A proline sits in a strand of our target, right after a glycine, offering a ring to pack against beside a bare stretch of backbone. The target is a DUF721 domain-containing protein from Variovorax, and the site spans strands, loops and a helical face.

Here is the target's sequence: MSLHDAAAGAPTLGSLMARARDTAERLKAIEGLIPPAMRAAIQPGPAEGDVWCLLVKGSAAAAKLRQLSPMLVTRLKNRGWDVATIRIKVHTGR

And here is our starting design, a 90-residue minibinder: SEADKRLVEAIERAGREAVKRDDEEGFGLLARVVANLMEVYGMPRVAREGFRRLARVIKALGASEKLEKIAERLAEEEGLEDVLEEVRSE

Nothing here is measured in a lab: structures and outcomes alike are computed predictions. Each variant is made from the best design so far, which we'll call the template.

## Variant 1: N36Q

Versus the template, N36Q is predicted to bind about equally well. In the binder's second helix, asparagine only grazes the target's strands. Glutamine reaches further, hydrogen bonding to the backbone of target P44 and packing against G45. Meanwhile, binder R32 loses target A20 and binder V33 loses target L13, perhaps offsetting that gain. The template stays.

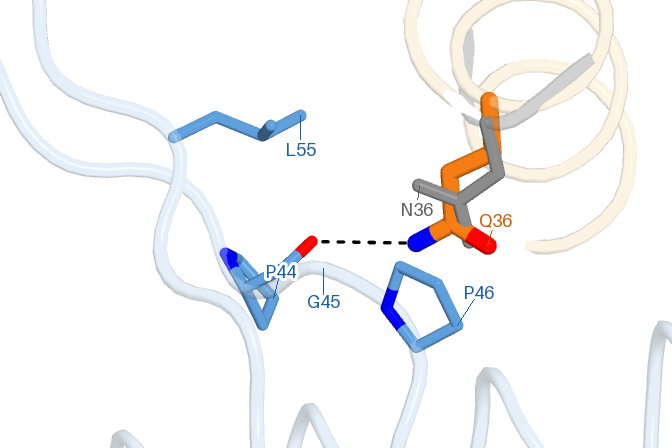
N36Q beside target P44, G45, P46 and L55, with the old side chain gray, the new one orange and target residues blue. Here and below, any dashes link polar atoms that lie close in one sampled model; the text goes by what most predictions agree on, which may be fewer bonds.

## Variant 2: R6K

The model says R6K leaves the interface about as strong. This first-helix arginine merely brushes target S2, and lysine finds no lasting contact, so little seems to be at stake. We keep arginine.

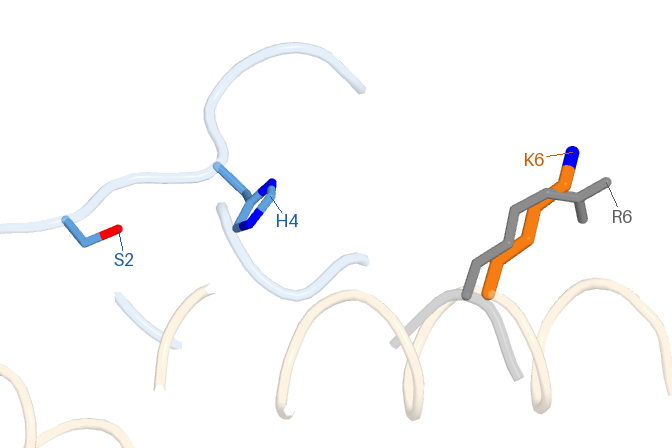
R6K with target S2 and H4.

## Variant 3: R6V

According to the prediction, R6V makes the binder no better or worse at holding the target. Valine also lacks a steady partner, so even the positive charge appears dispensable. The template is unchanged.

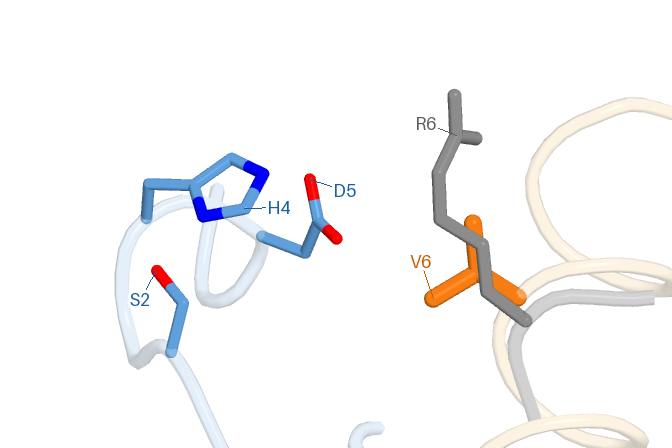
R6V with target S2, H4 and D5.

## Variant 4: A3G, E25D, G79Y

Against the template, A3G, E25D and G79Y together give similar predicted binding. Binder position 3 skims target A10 either way. The shorter acid at 25 loses the salt bridge to target R21, and binder V33 leaves target L13. The new loop tyrosine, though, lies against target G93 and R94, hydrogen bonding to the backbone of T92 and R94. Gains and losses may cancel, and none of these mutations is kept.

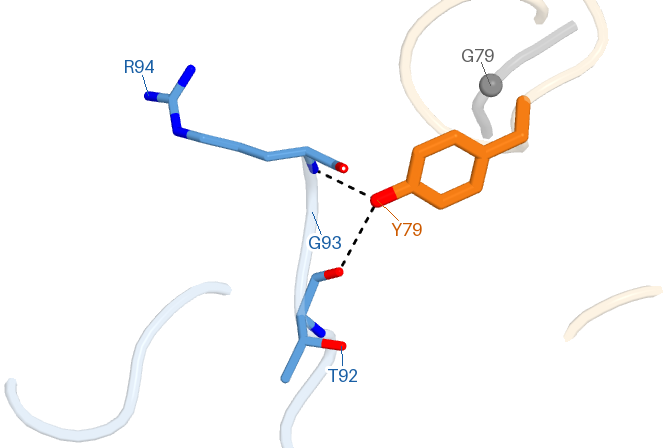
G79Y with target T92, G93 and R94.

## Variant 5: A10I, A14Q, G26S

The model says A10I, A14Q and G26S together weaken the interface. Binder position 10 still meets target L13, position 14 now packs there too, and position 26 still grazes target M17. These contacts don't explain the decline, and we drop all three.

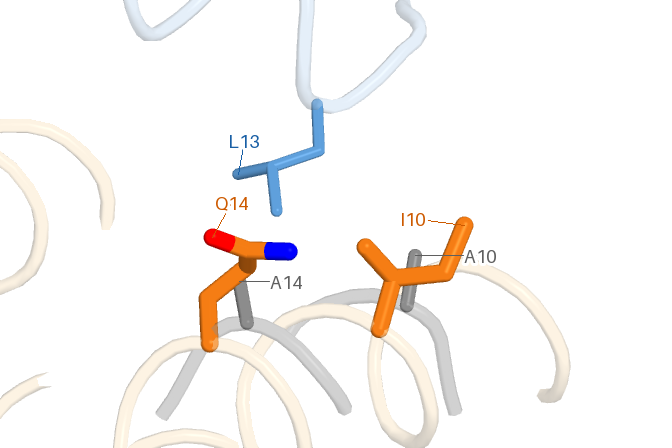
A10I and A14Q with target L13.

## Variant 6: R32I, A35R, N36Q

According to the prediction, R32I, A35R and N36Q make the binder better at holding the target. All lie in the second helix. Isoleucine keeps the packing against target A20 and P44 but gives up arginine's hydrogen bonds to Q43 and the P44 backbone.

Now watch the neighbors take over. Binder R35, where alanine had no partner, bonds to target Q43 and leans on L55. Binder Q36 bonds to the target's P44 backbone and covers G45 and P46. N36Q alone is neutral, so the benefit may come from this division of labor. The trio becomes our template.

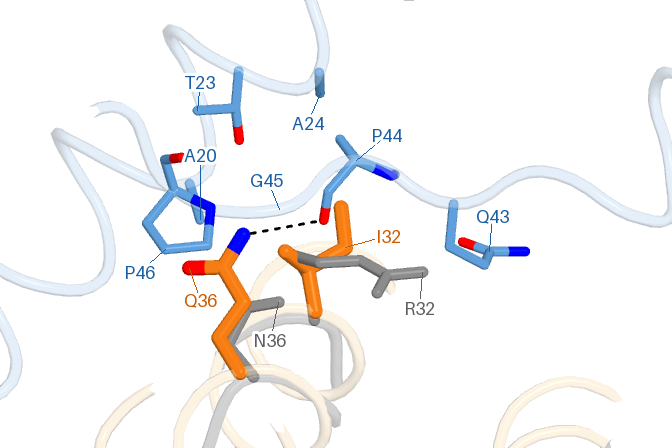
R32I and N36Q with target A20, T23, A24, Q43, P44, G45 and P46.

## Variant 7: L30V, Q36N, E78Q

Versus that template, the variant with L30V, Q36N and E78Q is expected to bind worse. Valine loses leucine's packing against target L13 and M17, asparagine loses the bond to the target's P44 backbone, and position 78 stays marginal. Binder E39 also lets go of target L55 and K89, though some contacts form elsewhere. Shorter side chains may be the trouble, but we can't single one out. We keep the template.

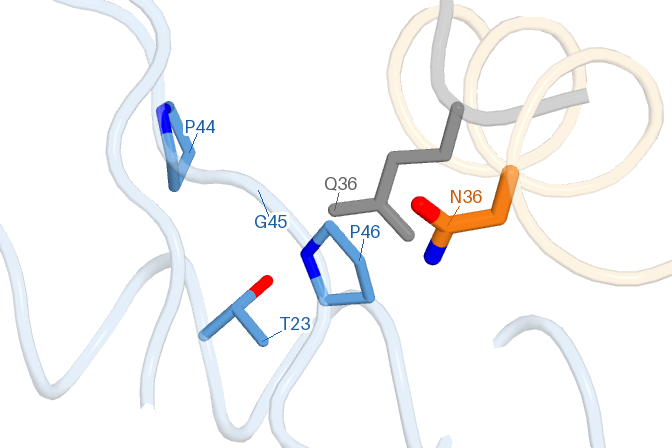
Q36N with target T23, P44, G45 and P46.

## Variant 8: I32V

In the model, I32V weakens the interface. Isoleucine bridges the target's helical A20 and its strand residue P44. Valine, one carbon smaller, reaches only A20, suggesting that the bridge matters. Isoleucine stays.

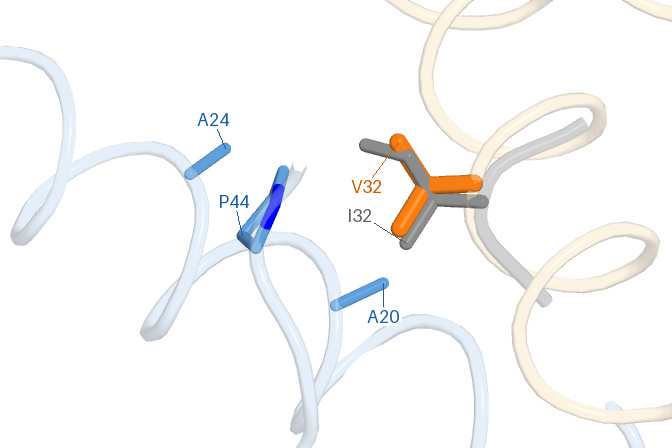
I32V with target A20, A24 and P44.

## Variant 9: I11Y, L37K, E78D

The prediction is that I11Y, L37K and E78D loosen the binder's hold. Tyrosine meets target L13 as isoleucine does, while positions 37 and 78 remain at the fringe. Elsewhere, binder Y41 loses its packing against target L16 and its hydrogen bond to R19. A charged lysine near the greasy L16 could be responsible, but it isn't tested alone. We discard the set.

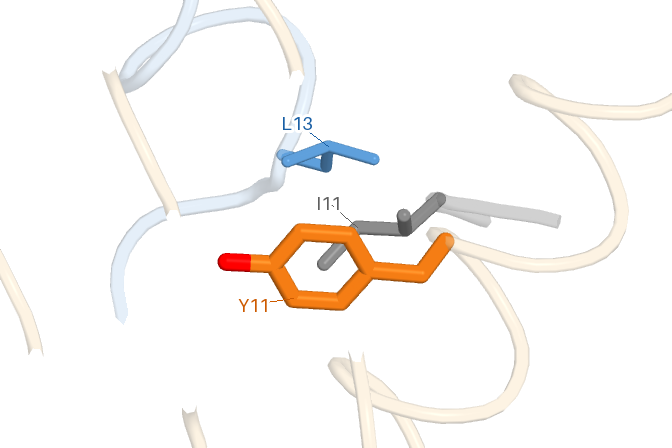
I11Y with target L13.

## Variant 10: E78F

Compared with the template, E78F is predicted to bind worse. This fourth-helix glutamate brushes target R94, whereas phenylalanine finds no stable partner. Binder E39 also slips off target L55, so the cost may be indirect. Glutamate stays.

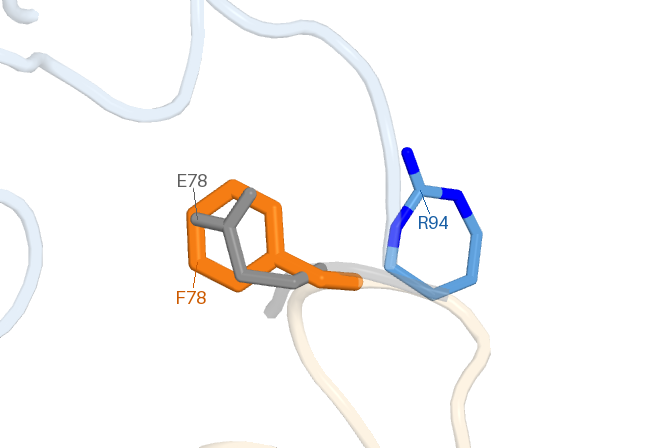
E78F with target R94.

## Variant 11: G28E

The model says G28E strengthens the interface. Neither residue makes steady contact with the target, so contacts can't tell us why. Glutamate generally suits a helix better than glycine and may steady the binder's second helix. We carry it forward.

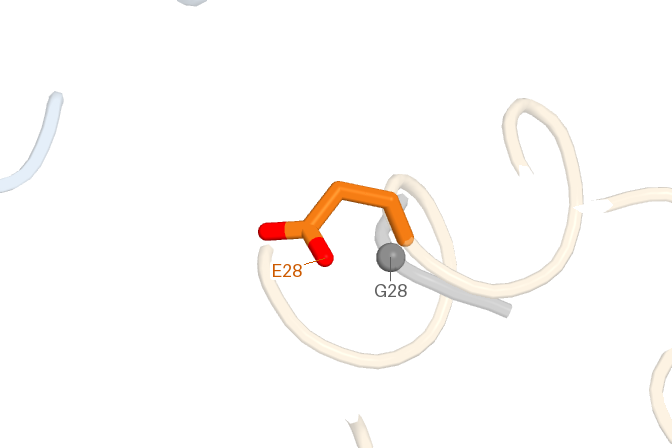
G28E, with no target residue close enough to draw.

## Variant 12: G42Y

According to the prediction, G42Y makes the binder far worse at holding the target. Yet tyrosine adds a hydrogen bond to target K89, where glycine has no lasting contact. Perhaps this binder loop needs a backbone shape that glycine adopts more easily. We retain glycine.

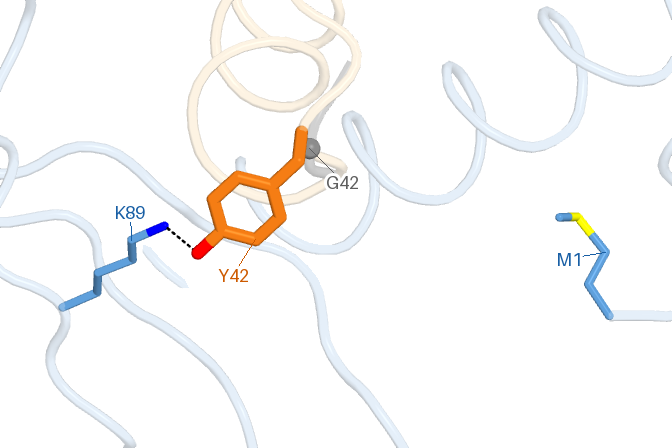
G42Y with target M1 and K89.

## Variant 13: V40F

Versus the template, V40F is predicted to bind better. Here we return to our proline, target P46. Valine, at the end of the second helix, rests on it and on L55. Phenylalanine keeps both and adds target G45, C53 and K89, probably because a broad ring covers this largely nonpolar patch more fully.

Around it, binder Q36 gains a hydrogen bond to target T23, binder E39 a salt bridge to target K89, and binder E77 a backbone hydrogen bond to target H91. Binder Y41 gives up target P46. The mutation joins the template.

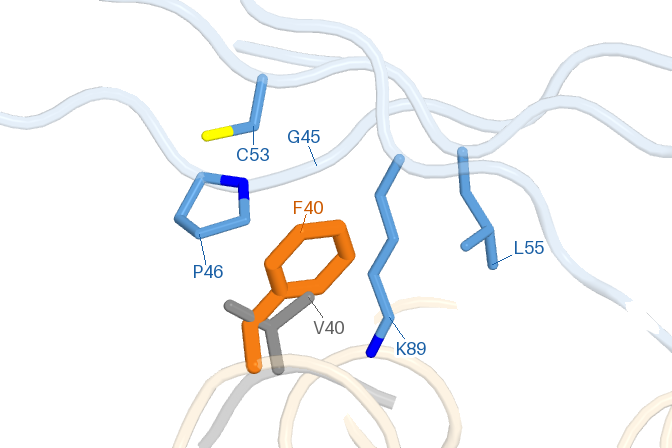
V40F with target G45, P46, C53, L55 and K89.

## Variant 14: F40L

The model says F40L greatly weakens the interface. Leucine retains most of the patch but misses target G45. Its neighbors also lose the bond to target T23 and the K89 salt bridge, and binder E77 loses target Q43. Being hydrophobic apparently isn't enough, and phenylalanine stays.

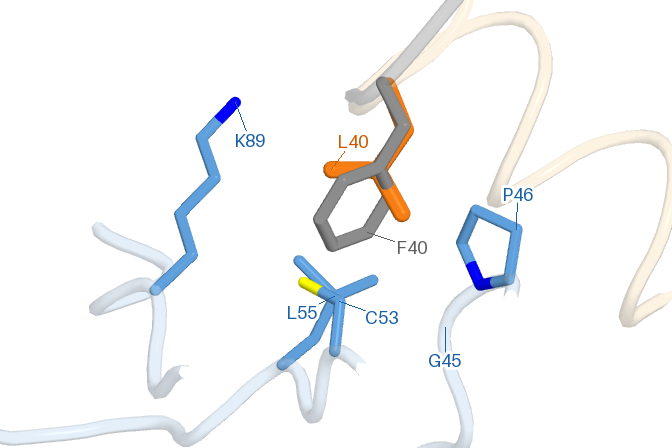
F40L with target G45, P46, C53, L55 and K89.

## Variant 15: F40E

By the prediction, F40E leaves the binder with a far poorer hold. The model can't place it reliably, so we have no new contacts to read. Burying a charge where the ring sits is probably costly. Again we keep phenylalanine.

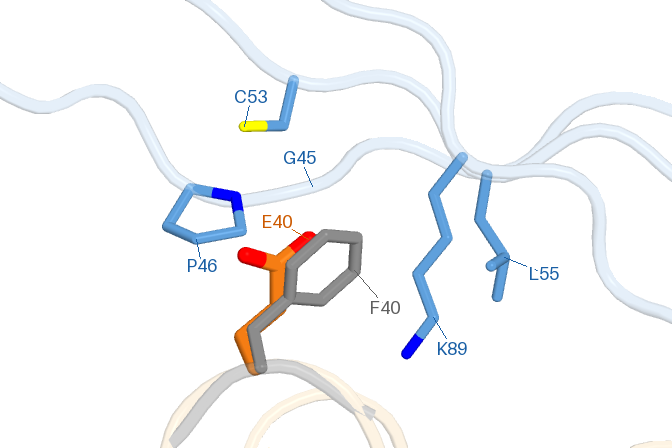
F40E laid onto the template's pose, with target G45, P46, C53, L55 and K89.

## Variant 16: E77Q

Against the template, E77Q is expected to bind about equally well. This fourth-helix position loses its hydrogen bond to target Q43 but keeps its backbone bond to target H91, so the charge seems unnecessary. The template stands.

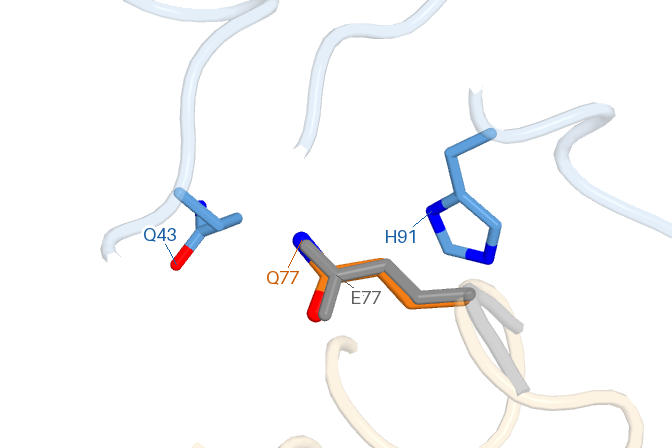
E77Q with target Q43 and H91.

## What this target wants

Our best design carries G28E, R32I, A35R, N36Q and V40F. It is predicted to bind far better than the start, with a confidently modelled interface.

Here is its sequence: SEADKRLVEAIERAGREAVKRDDEEGFELLAIVVRQLMEFYGMPRVAREGFRRLARVIKALGASEKLEKIAERLAEEEGLEDVLEEVRSE

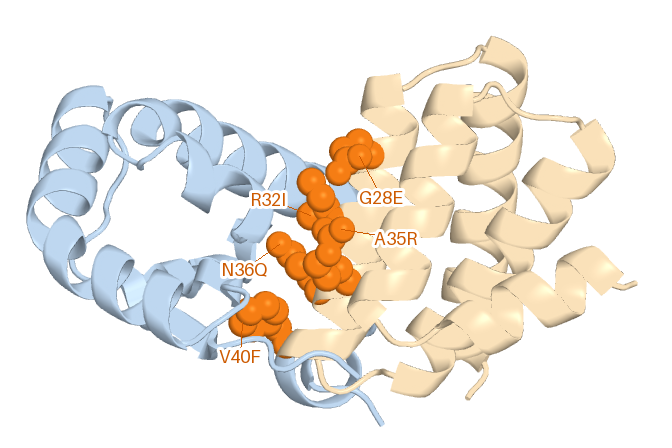
The whole final complex, with the target pale blue, the binder pale orange and side chains that differ from the start as orange spheres.

So what do the predictions favor? They favor a binder helix that spans the target's helical face and its strands. That means phenylalanine at binder position 40, over target G45, P46 and L55, and isoleucine at 32, joining target A20 to P44. Binder R35 and Q36, favored as a set with I32, supply hydrogen bonds along the strand, while binder E39 pairs with target K89. Glutamate is preferred to glycine at binder position 28, away from the contacts.

On the helical side, the favored design keeps nonpolar residues at 7, 10, 11, 29, 30 and 33 against target L13, L16 and M17, with binder E25 facing target R21. Binder positions 6 and 77 tolerate the substitutions tried. The predictions discourage shortening position 32, putting leucine or an acid at 40, placing phenylalanine at 78, and trading the loop glycine at 42 for tyrosine, even when that buys a hydrogen bond.